# Reshaping a minibinder against ribosome-binding factor A

The surface that this minibinder covered on ribosome-binding factor A from Spirochaetales was formed mainly by two loops and the start of a helix. One loop mixed charged and hydrophobic side chains, while the other ran through a glycine and an alanine into the helix, which offered an isoleucine and a leucine for packing.

Target sequence: MGEIRLKKVKSLLREEISSMISKKELKDPRIDPLSRISDISLSKDLKYAVVYISFFGAQAICDLTVEALNHSAGFIQGTLGRRLHLRAIPRLTFKSDRSIERGFEMNELLKGL

Starting binder, 63 residues: SRRLSRRERLREFNRLALEFLERHLRRYGDDWDRIFRFSRRLYYYVMRGDVDGARRLIEDYFQ

Backbone model:
């Protein structure tokens, strides 16, 4: 029962945060709209979530997007509170998924080009 | 030019991208859409092993 609720909350967070990024709803222009959420780590008490971000690009530039997302974390949390029918929205921290950079193969990128 | 390993190409890509970012911000400011698009083009060249082509792409950008 608790596992099902955590899975539902992760899915709602992923969907809505991804939409905010891809549709440029966040004002900081350092946020690359092609950034993707690779994983969300959600605490059992639903107070905290870590959102892992991946991109196709230089690490230094990707780190700027992560910094901008963290600077916007309060705004994102507030927006989620207005849009999602949840009793509480977790405090958000964004991190770069460096293992995804290695695992998101060059071949995948080159196939798309 | 010498063929680079995957790890060496990623390292060179990050070095070139930092050089591009620093020059772009100093000369043109914060047109982030152009920065992101160019960084992806640069990544493509470096990952194909065409580091010299990537370097020329950066120089042409600043002409």
């Amino acid at each position: 029962m608790g596992e099902i609720r955590l899975k539902k909350v992760k899915s709602l967070l992923r969907e809505e945060i991804s939409s905010m990024i891809s549709k440029k709803e966040l004002k900081d222009p350092r946020i690359d709209p092609l950034s993707r959420i690779s994983d969300i780590s959600l605490s059992k008490d639903l107070k905290y979530a870590v959102v892992y971000i991946s991109f196709f690009g230089a690490q230094a530039i990707c780190d700027l997007t992560v910094e901008a997302l963290n600077h916007s974390a309060g705004f994102i949390q507030g927006t989620l509170g207005r849009r999602l029918h949840l009793r509480a929205i977790p405090r958000l921290t964004f991190k770069s998924d460096r293992s995804i950079e290695r695992g998101f193969e060059m071949n995948e990128l080159l196939k798309g080009l | 030019s010498r063929r680079l390993s995957r790890r060496e190409r990623l390292r060179e890509f990050n070095r070139l991208a930092l050089e591009f970012l620093e020059r772009h911000l100093r000369r043109y400011g914060d047109d982030w859409d152009r920065i992101f698009r160019f960084s992806r083009r640069l990544y493509y060249y470096v990952m194909r092993g065409d580091v010299d082509g990537a370097r020329r792409l950066i120089e042409d950008y600043f002409q």

From the binder's first helix, F13 lay against target G57 and A58, and N14 hydrogen-bonded to the backbone of target Q59. From the second, W32 and F36 spanned the target's P29–D32 loop and its helical residues I61 and L64. Binder D33 and R40 formed salt bridges with target K24 and D32, respectively.

All structures and outcomes here came from computed predictions, with no affinity measured. Each step made replacements in the current lead, the best binder up to that point.

## Step 1: F36Y

Binder F36 sat among target R30, I31, D32 and I61. Adding a hydroxyl to its ring was predicted to impair binding. The variant had no reliable placement on the target, perhaps because the site could not accommodate a longer ring with a polar tip.

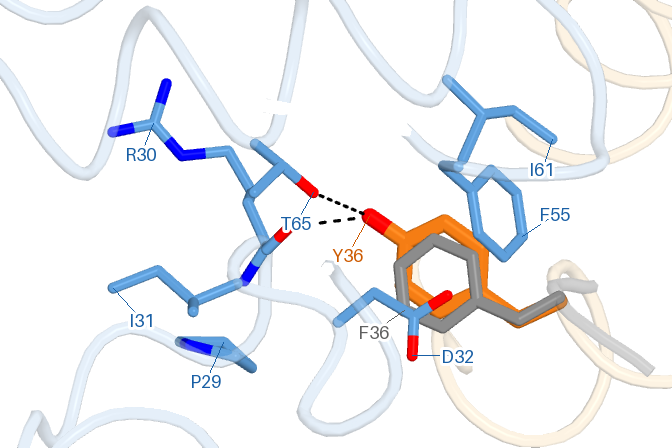
F36Y is shown with the old side chain in gray, the new one in orange and target residues, including R30, I31, D32 and I61, in blue. Here and below, any dashes link polar atoms that lie close in one sampled model; the discussion ignores those that don't recur across predictions.

## Step 2: F13H+R40M

Binder F13 covered target G57 and A58, while R40 paired with target D32 and leaned on L34. With histidine and methionine in their places, computed binding went down. The docking became uncertain. Methionine could not keep the salt bridge, but either replacement may have been responsible.

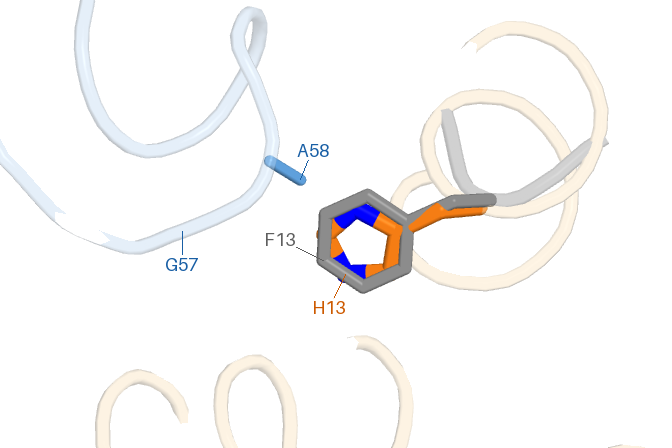
F13H is overlaid on the earlier pose beside target G57 and A58.

## Step 3: F36Y+M47R

Tyrosine again replaced the ring between the target's R30–D32 stretch and I61, and arginine replaced M47, which had no lasting contact. The pair was inferior by the score. No clear binding mode emerged, suggesting that the arginine could not offset the tyrosine.

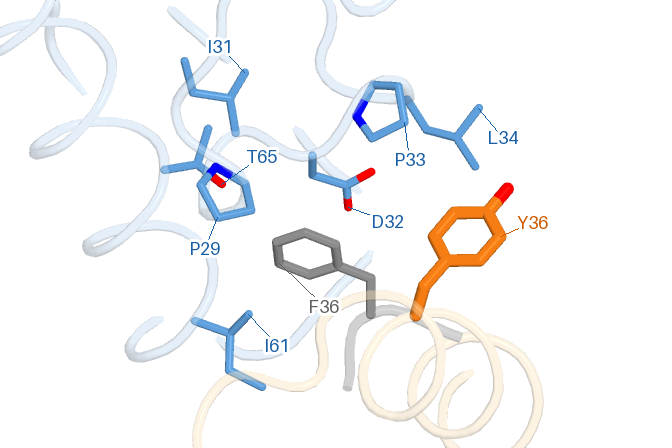
F36Y is superimposed on the earlier pose near target I31, D32, L34 and I61.

## Step 4: F13N+F36K

Two binder rings became polar side chains: F13, over target G57 and A58, and F36, against R30–D32 and I61. By the model, this variant was less likely to bind. Its position was unresolved, plausibly because both helices had given up hydrophobic packing.

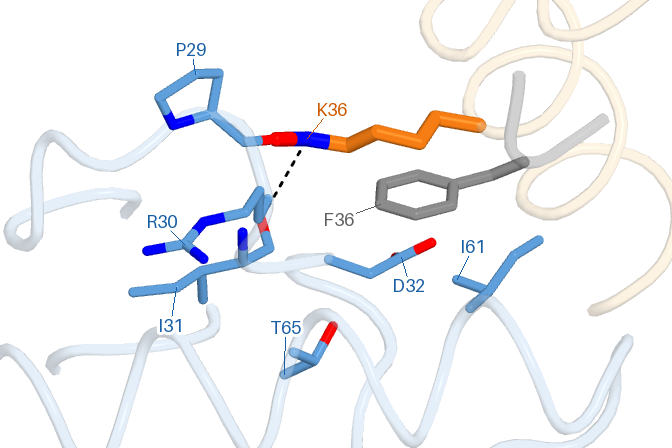
F36K appears among target P29, R30, I31, D32, I61 and T65.

## Step 5: I35Y+F36Y

Binder I35 only grazed target I61, which its neighbor F36 contacted along with R30–D32. Making both tyrosine was predicted to impair binding. The complex was poorly defined, and since F36Y alone had been unfavorable, this said little about position 35.

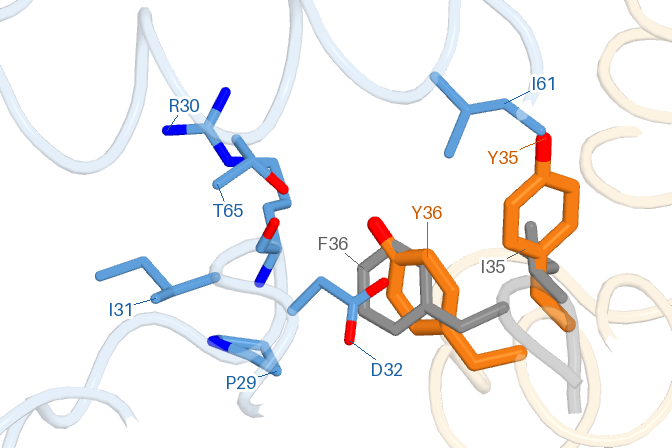
I35Y+F36Y is laid onto the earlier pose with target P29–D32, I61 and T65.

## Step 6: F36I

Isoleucine kept position 36 hydrophobic but removed the ring that met target R30–D32 and I61. Computed binding fell, and the starting design remained the current lead. There was no dependable pose. Together with F36Y, this suggested that the site needed phenylalanine's flat shape as well as its nonpolar character.

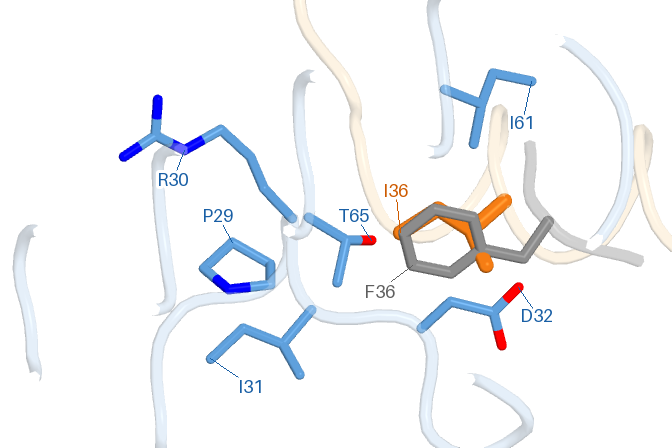
F36I is shown with target P29–D32, I61 and T65.

## Step 7: R6D+R9F

Neither of these first-helix arginines had a persistent partner on the target. Replacing them with aspartate and phenylalanine left computed binding about the same, and the pair was not kept. The binder shifted and D6 met target F104, while F9 found no stable contact, so both positions appeared peripheral.

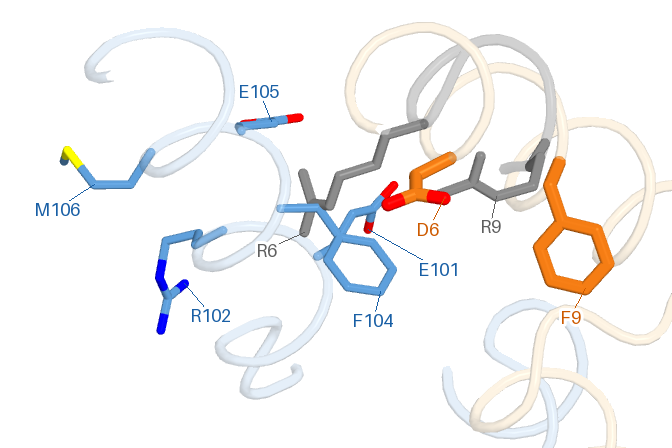
R6D+R9F is shown with target E101, R102, F104, E105 and M106.

## Step 8: N14D

Binder N14 hydrogen-bonded to the backbone of target Q59. Aspartate, similar in shape but negatively charged, was predicted to improve binding, and this variant became the current lead.

The pose shifted, leaving D14 in only glancing contact with target Q59 and R98, so direct contacts did not explain the gain. Electrostatics may have contributed, since a carboxylate suits both a nearby arginine and the amino end of a helix, where Q59 lay.

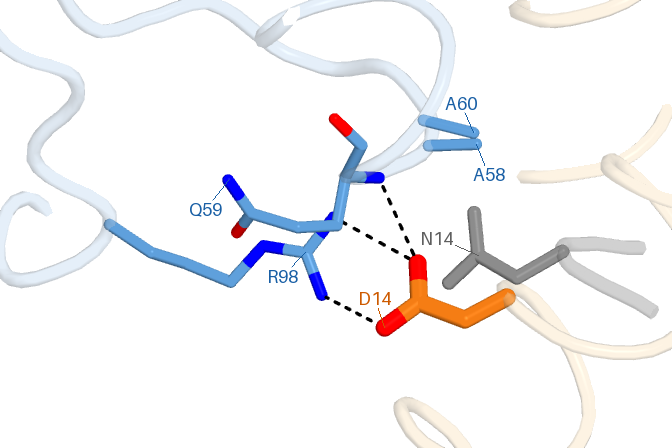
N14D appears beside target A58, Q59, A60 and R98.

## Step 9: R40Y

Binder R40 formed a salt bridge with target D32 and rested on L34. The tyrosine variant was inferior to the current lead by the score. Y40 still touched both residues and hydrogen-bonded to D32, which suggested that a neutral hydrogen bond was a poor substitute for the charge pair.

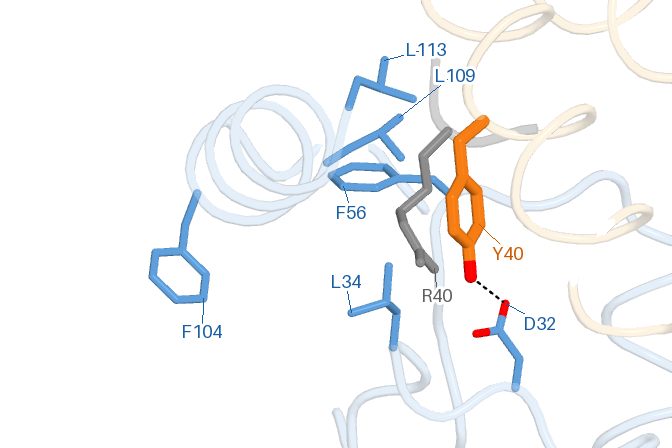
R40Y is shown with target residues including D32, L34 and F56.

## Step 10: L21F+R40Q

Binder L21 brushed target I61 and L64, and R40 engaged target D32 and L34. With phenylalanine and glutamine there, computed binding dropped sharply. The binder could not be placed reliably. Loss of the salt bridge was a likely cause, although crowding by the new ring could also have mattered.

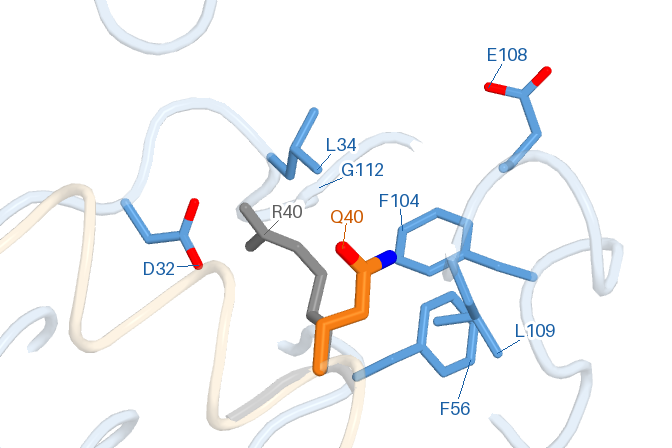
R40Q is overlaid on the earlier pose with target residues including D32, L34 and F56.

## Step 11: D14E+F36K

This step lengthened D14, at the fringe of target Q59 and R98, and put lysine where F36 met R30–D32 and I61. The model made this variant far less likely to bind. No convincing arrangement remained. A charge in the phenylalanine site was probably costly, and the glutamate's share was unknown.

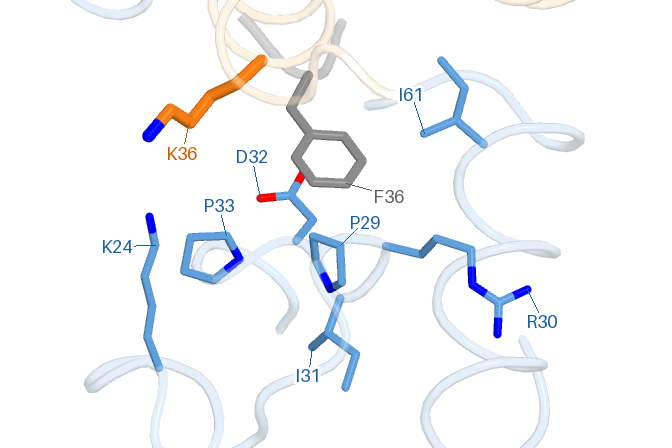
F36K is superimposed on the earlier pose near target K24, P29–P33 and I61.

## Step 12: W32R+Y44R

Binder W32 lay across target P29, R30 and L64, whereas Y44 had no consistent contact. Turning both into arginine was predicted to impair binding severely. The pose was indeterminate. Arginine presumably could not reproduce the broad indole surface and may have been repelled by target R30, but W32R was not tested alone.

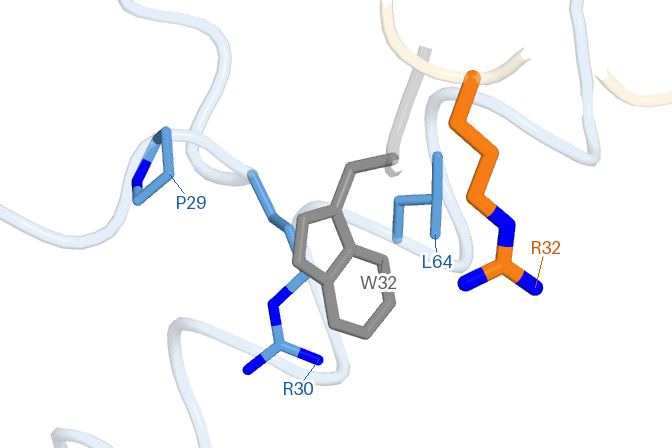
W32R is shown against target P29, R30 and L64.

## Step 13: A17G+Y44F

Both replacements trimmed the binder, removing the methyl of A17, which just reached target A58, and the hydroxyl of Y44, which had no regular partner. Computed binding went up, and both joined N14D in the current lead.

G17 lightly touched target A58 and I61, and F44 still lacked a steady contact, but binder L21 now packed against target A60 and I61. Glycine usually costs helix stability, yet here it may have let the helix settle closer. The two contributions could not be separated.

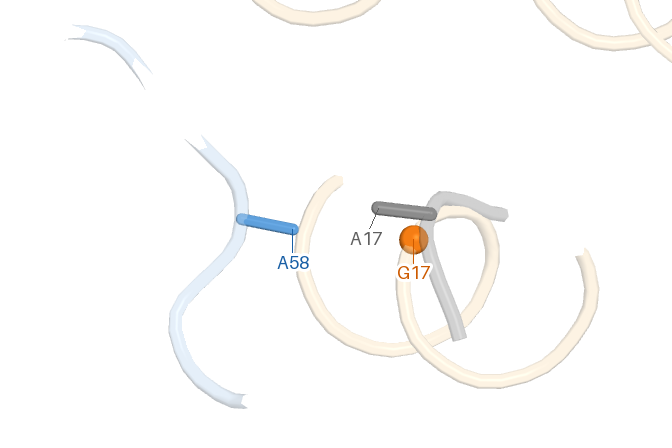
A17G appears next to target A58.

## Step 14: L10E+R40L

Binder L10 skimmed target R98, while R40 paired with target D32 and lay against L34 and F56. With glutamate and leucine substituted, the design was far inferior by the score. It had no well-defined pose. Any attraction between E10 and target R98 apparently failed to make up for losing the established salt bridge.

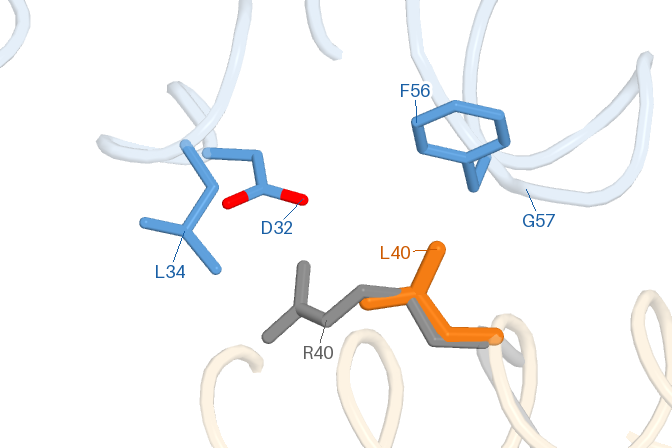
R40L is laid onto the earlier pose with target D32, L34, F56 and G57.

## Step 15: F13L+F36Y

Leucine replaced the ring over target G57 and A58, and tyrosine the ring against R30–D32 and I61. Computed binding fell steeply. The docking was again unreliable, consistent with the earlier cost of F36Y, though the leucine may have added to it.

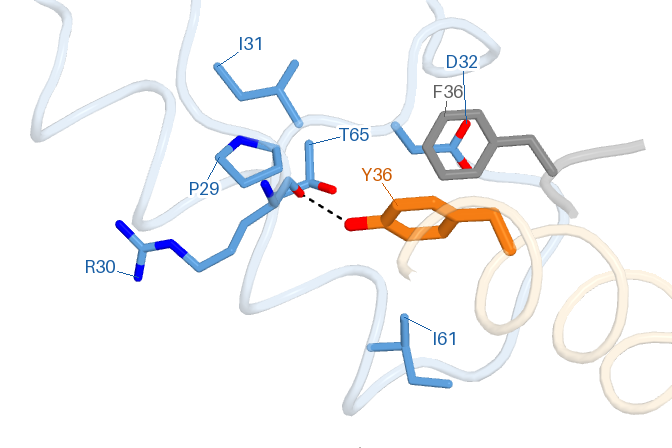
F36Y appears among target P29–D32, I61 and T65.

## Step 16: D14E+F36A

In the current lead, D14 now packed against target Q59, hydrogen-bonded to its backbone and formed a salt bridge with R98. F36 still met target R30–D32 and I61. Glutamate and alanine at these positions were predicted to impair binding greatly. No trustworthy pose resulted. Alanine probably left the ring's site empty, obscuring any effect of the longer acid.

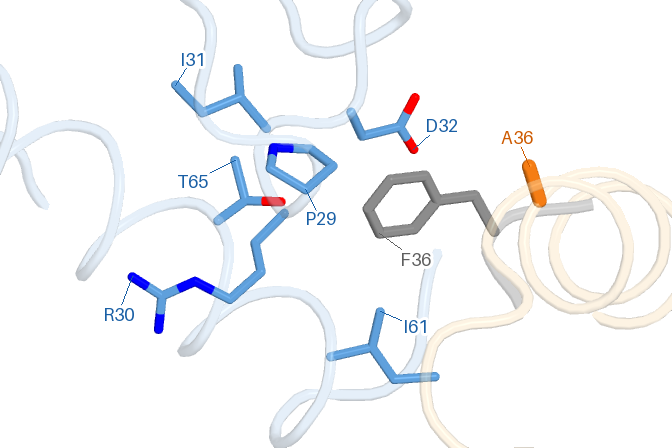
F36A is overlaid on the earlier pose with target P29–D32, I61 and T65.

## Step 17: F13V+L18E

Binder F13 rested on target G57 and A58, and L18 on target A60. With valine and glutamate, the design was far more likely to bind, by the model, and became the current lead.

V13 kept only the contact with A58, E18 scarcely reached A60, and binder L21 lost its packing on A60. In exchange, binder L10 packed against target R98, S39 against target I61, and Y43 against target G57. Removing the bulky ring may have let both helices seat better around the loop, though E18 could share the credit.

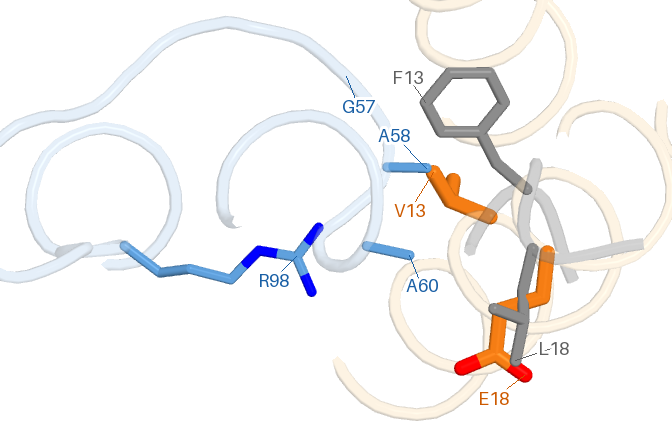
F13V+L18E is shown with target G57, A58, A60 and R98.

## Step 18: V13L

Binder V13 sat against target A58. Leucine, one carbon larger, sent computed binding sharply down and was not kept.

L13 held no stable contact. Binder L10 lost target R98, and D14 lost both its packing and its backbone hydrogen bond with target Q59. New contacts from binder R6, E18 and F20 to target F104, A60 and I61, respectively, did not compensate. The longer side chain probably disturbed the seating of the first helix, supporting a preference for a compact residue here.

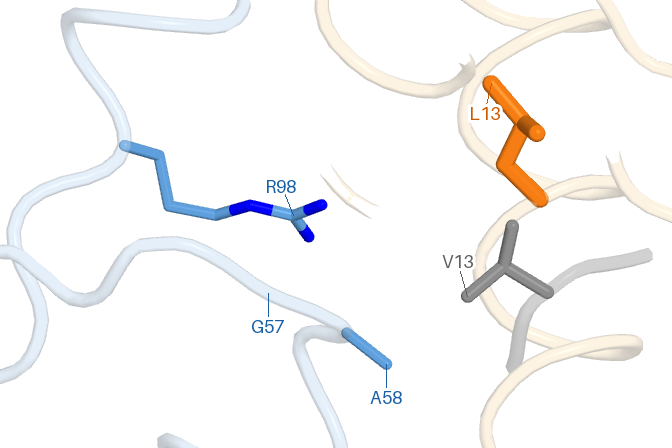
V13L appears with target G57, A58 and R98.

## The design with F13V+N14D+A17G+L18E+Y44F

The best design overall came from step 17. It was far superior to the start by the score, and its interface was predicted with confidence.

Final sequence: SRRLSRRERLREVDRLGEEFLERHLRRYGDDWDRIFRFSRRLYFYVMRGDVDGARRLIEDYFQ

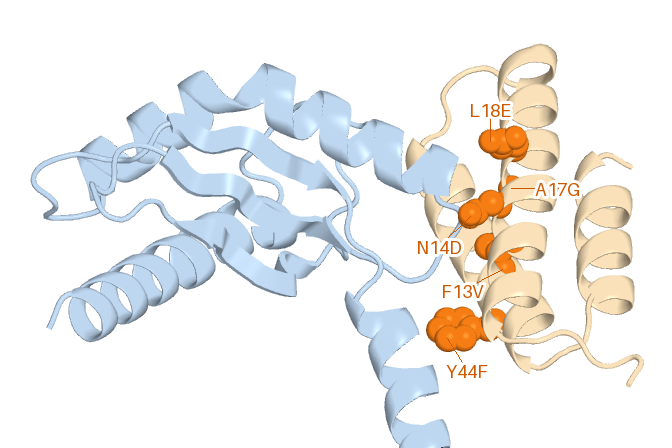
The whole final complex is shown with the target in pale blue, the binder in pale orange and side chains that differ from the start as orange spheres.

## What this target wanted from a binder

On the binder's second helix, the predictions favored phenylalanine at 36, between target R30–D32 and I61, and arginine at 40, paired with target D32. Tryptophan at 32 covered target P29, R30 and L64, although its importance was never isolated. Around this core in the final model, binder L21, I35 and S39 surrounded target I61, S39 hydrogen-bonded to the backbone of target A58, and Y43 and F44 lay against target F56.

On the first helix, the predictions favored a compact valine at 13 against target A58, and aspartate at 14 to engage the target's Q59 backbone and R98, on which binder L10 also packed. G17, E18 and F44 belonged to the favored design, but each arrived with another replacement, so their individual value remained open.

The predictions argued most directly against tyrosine or isoleucine at 36, tyrosine at 40 and leucine at 13. More broadly, every variant that gave up W32, F36 or R40 had lower computed binding, while the predicted gains came with those anchors intact and small side chains facing the target's G57–Q59 turn.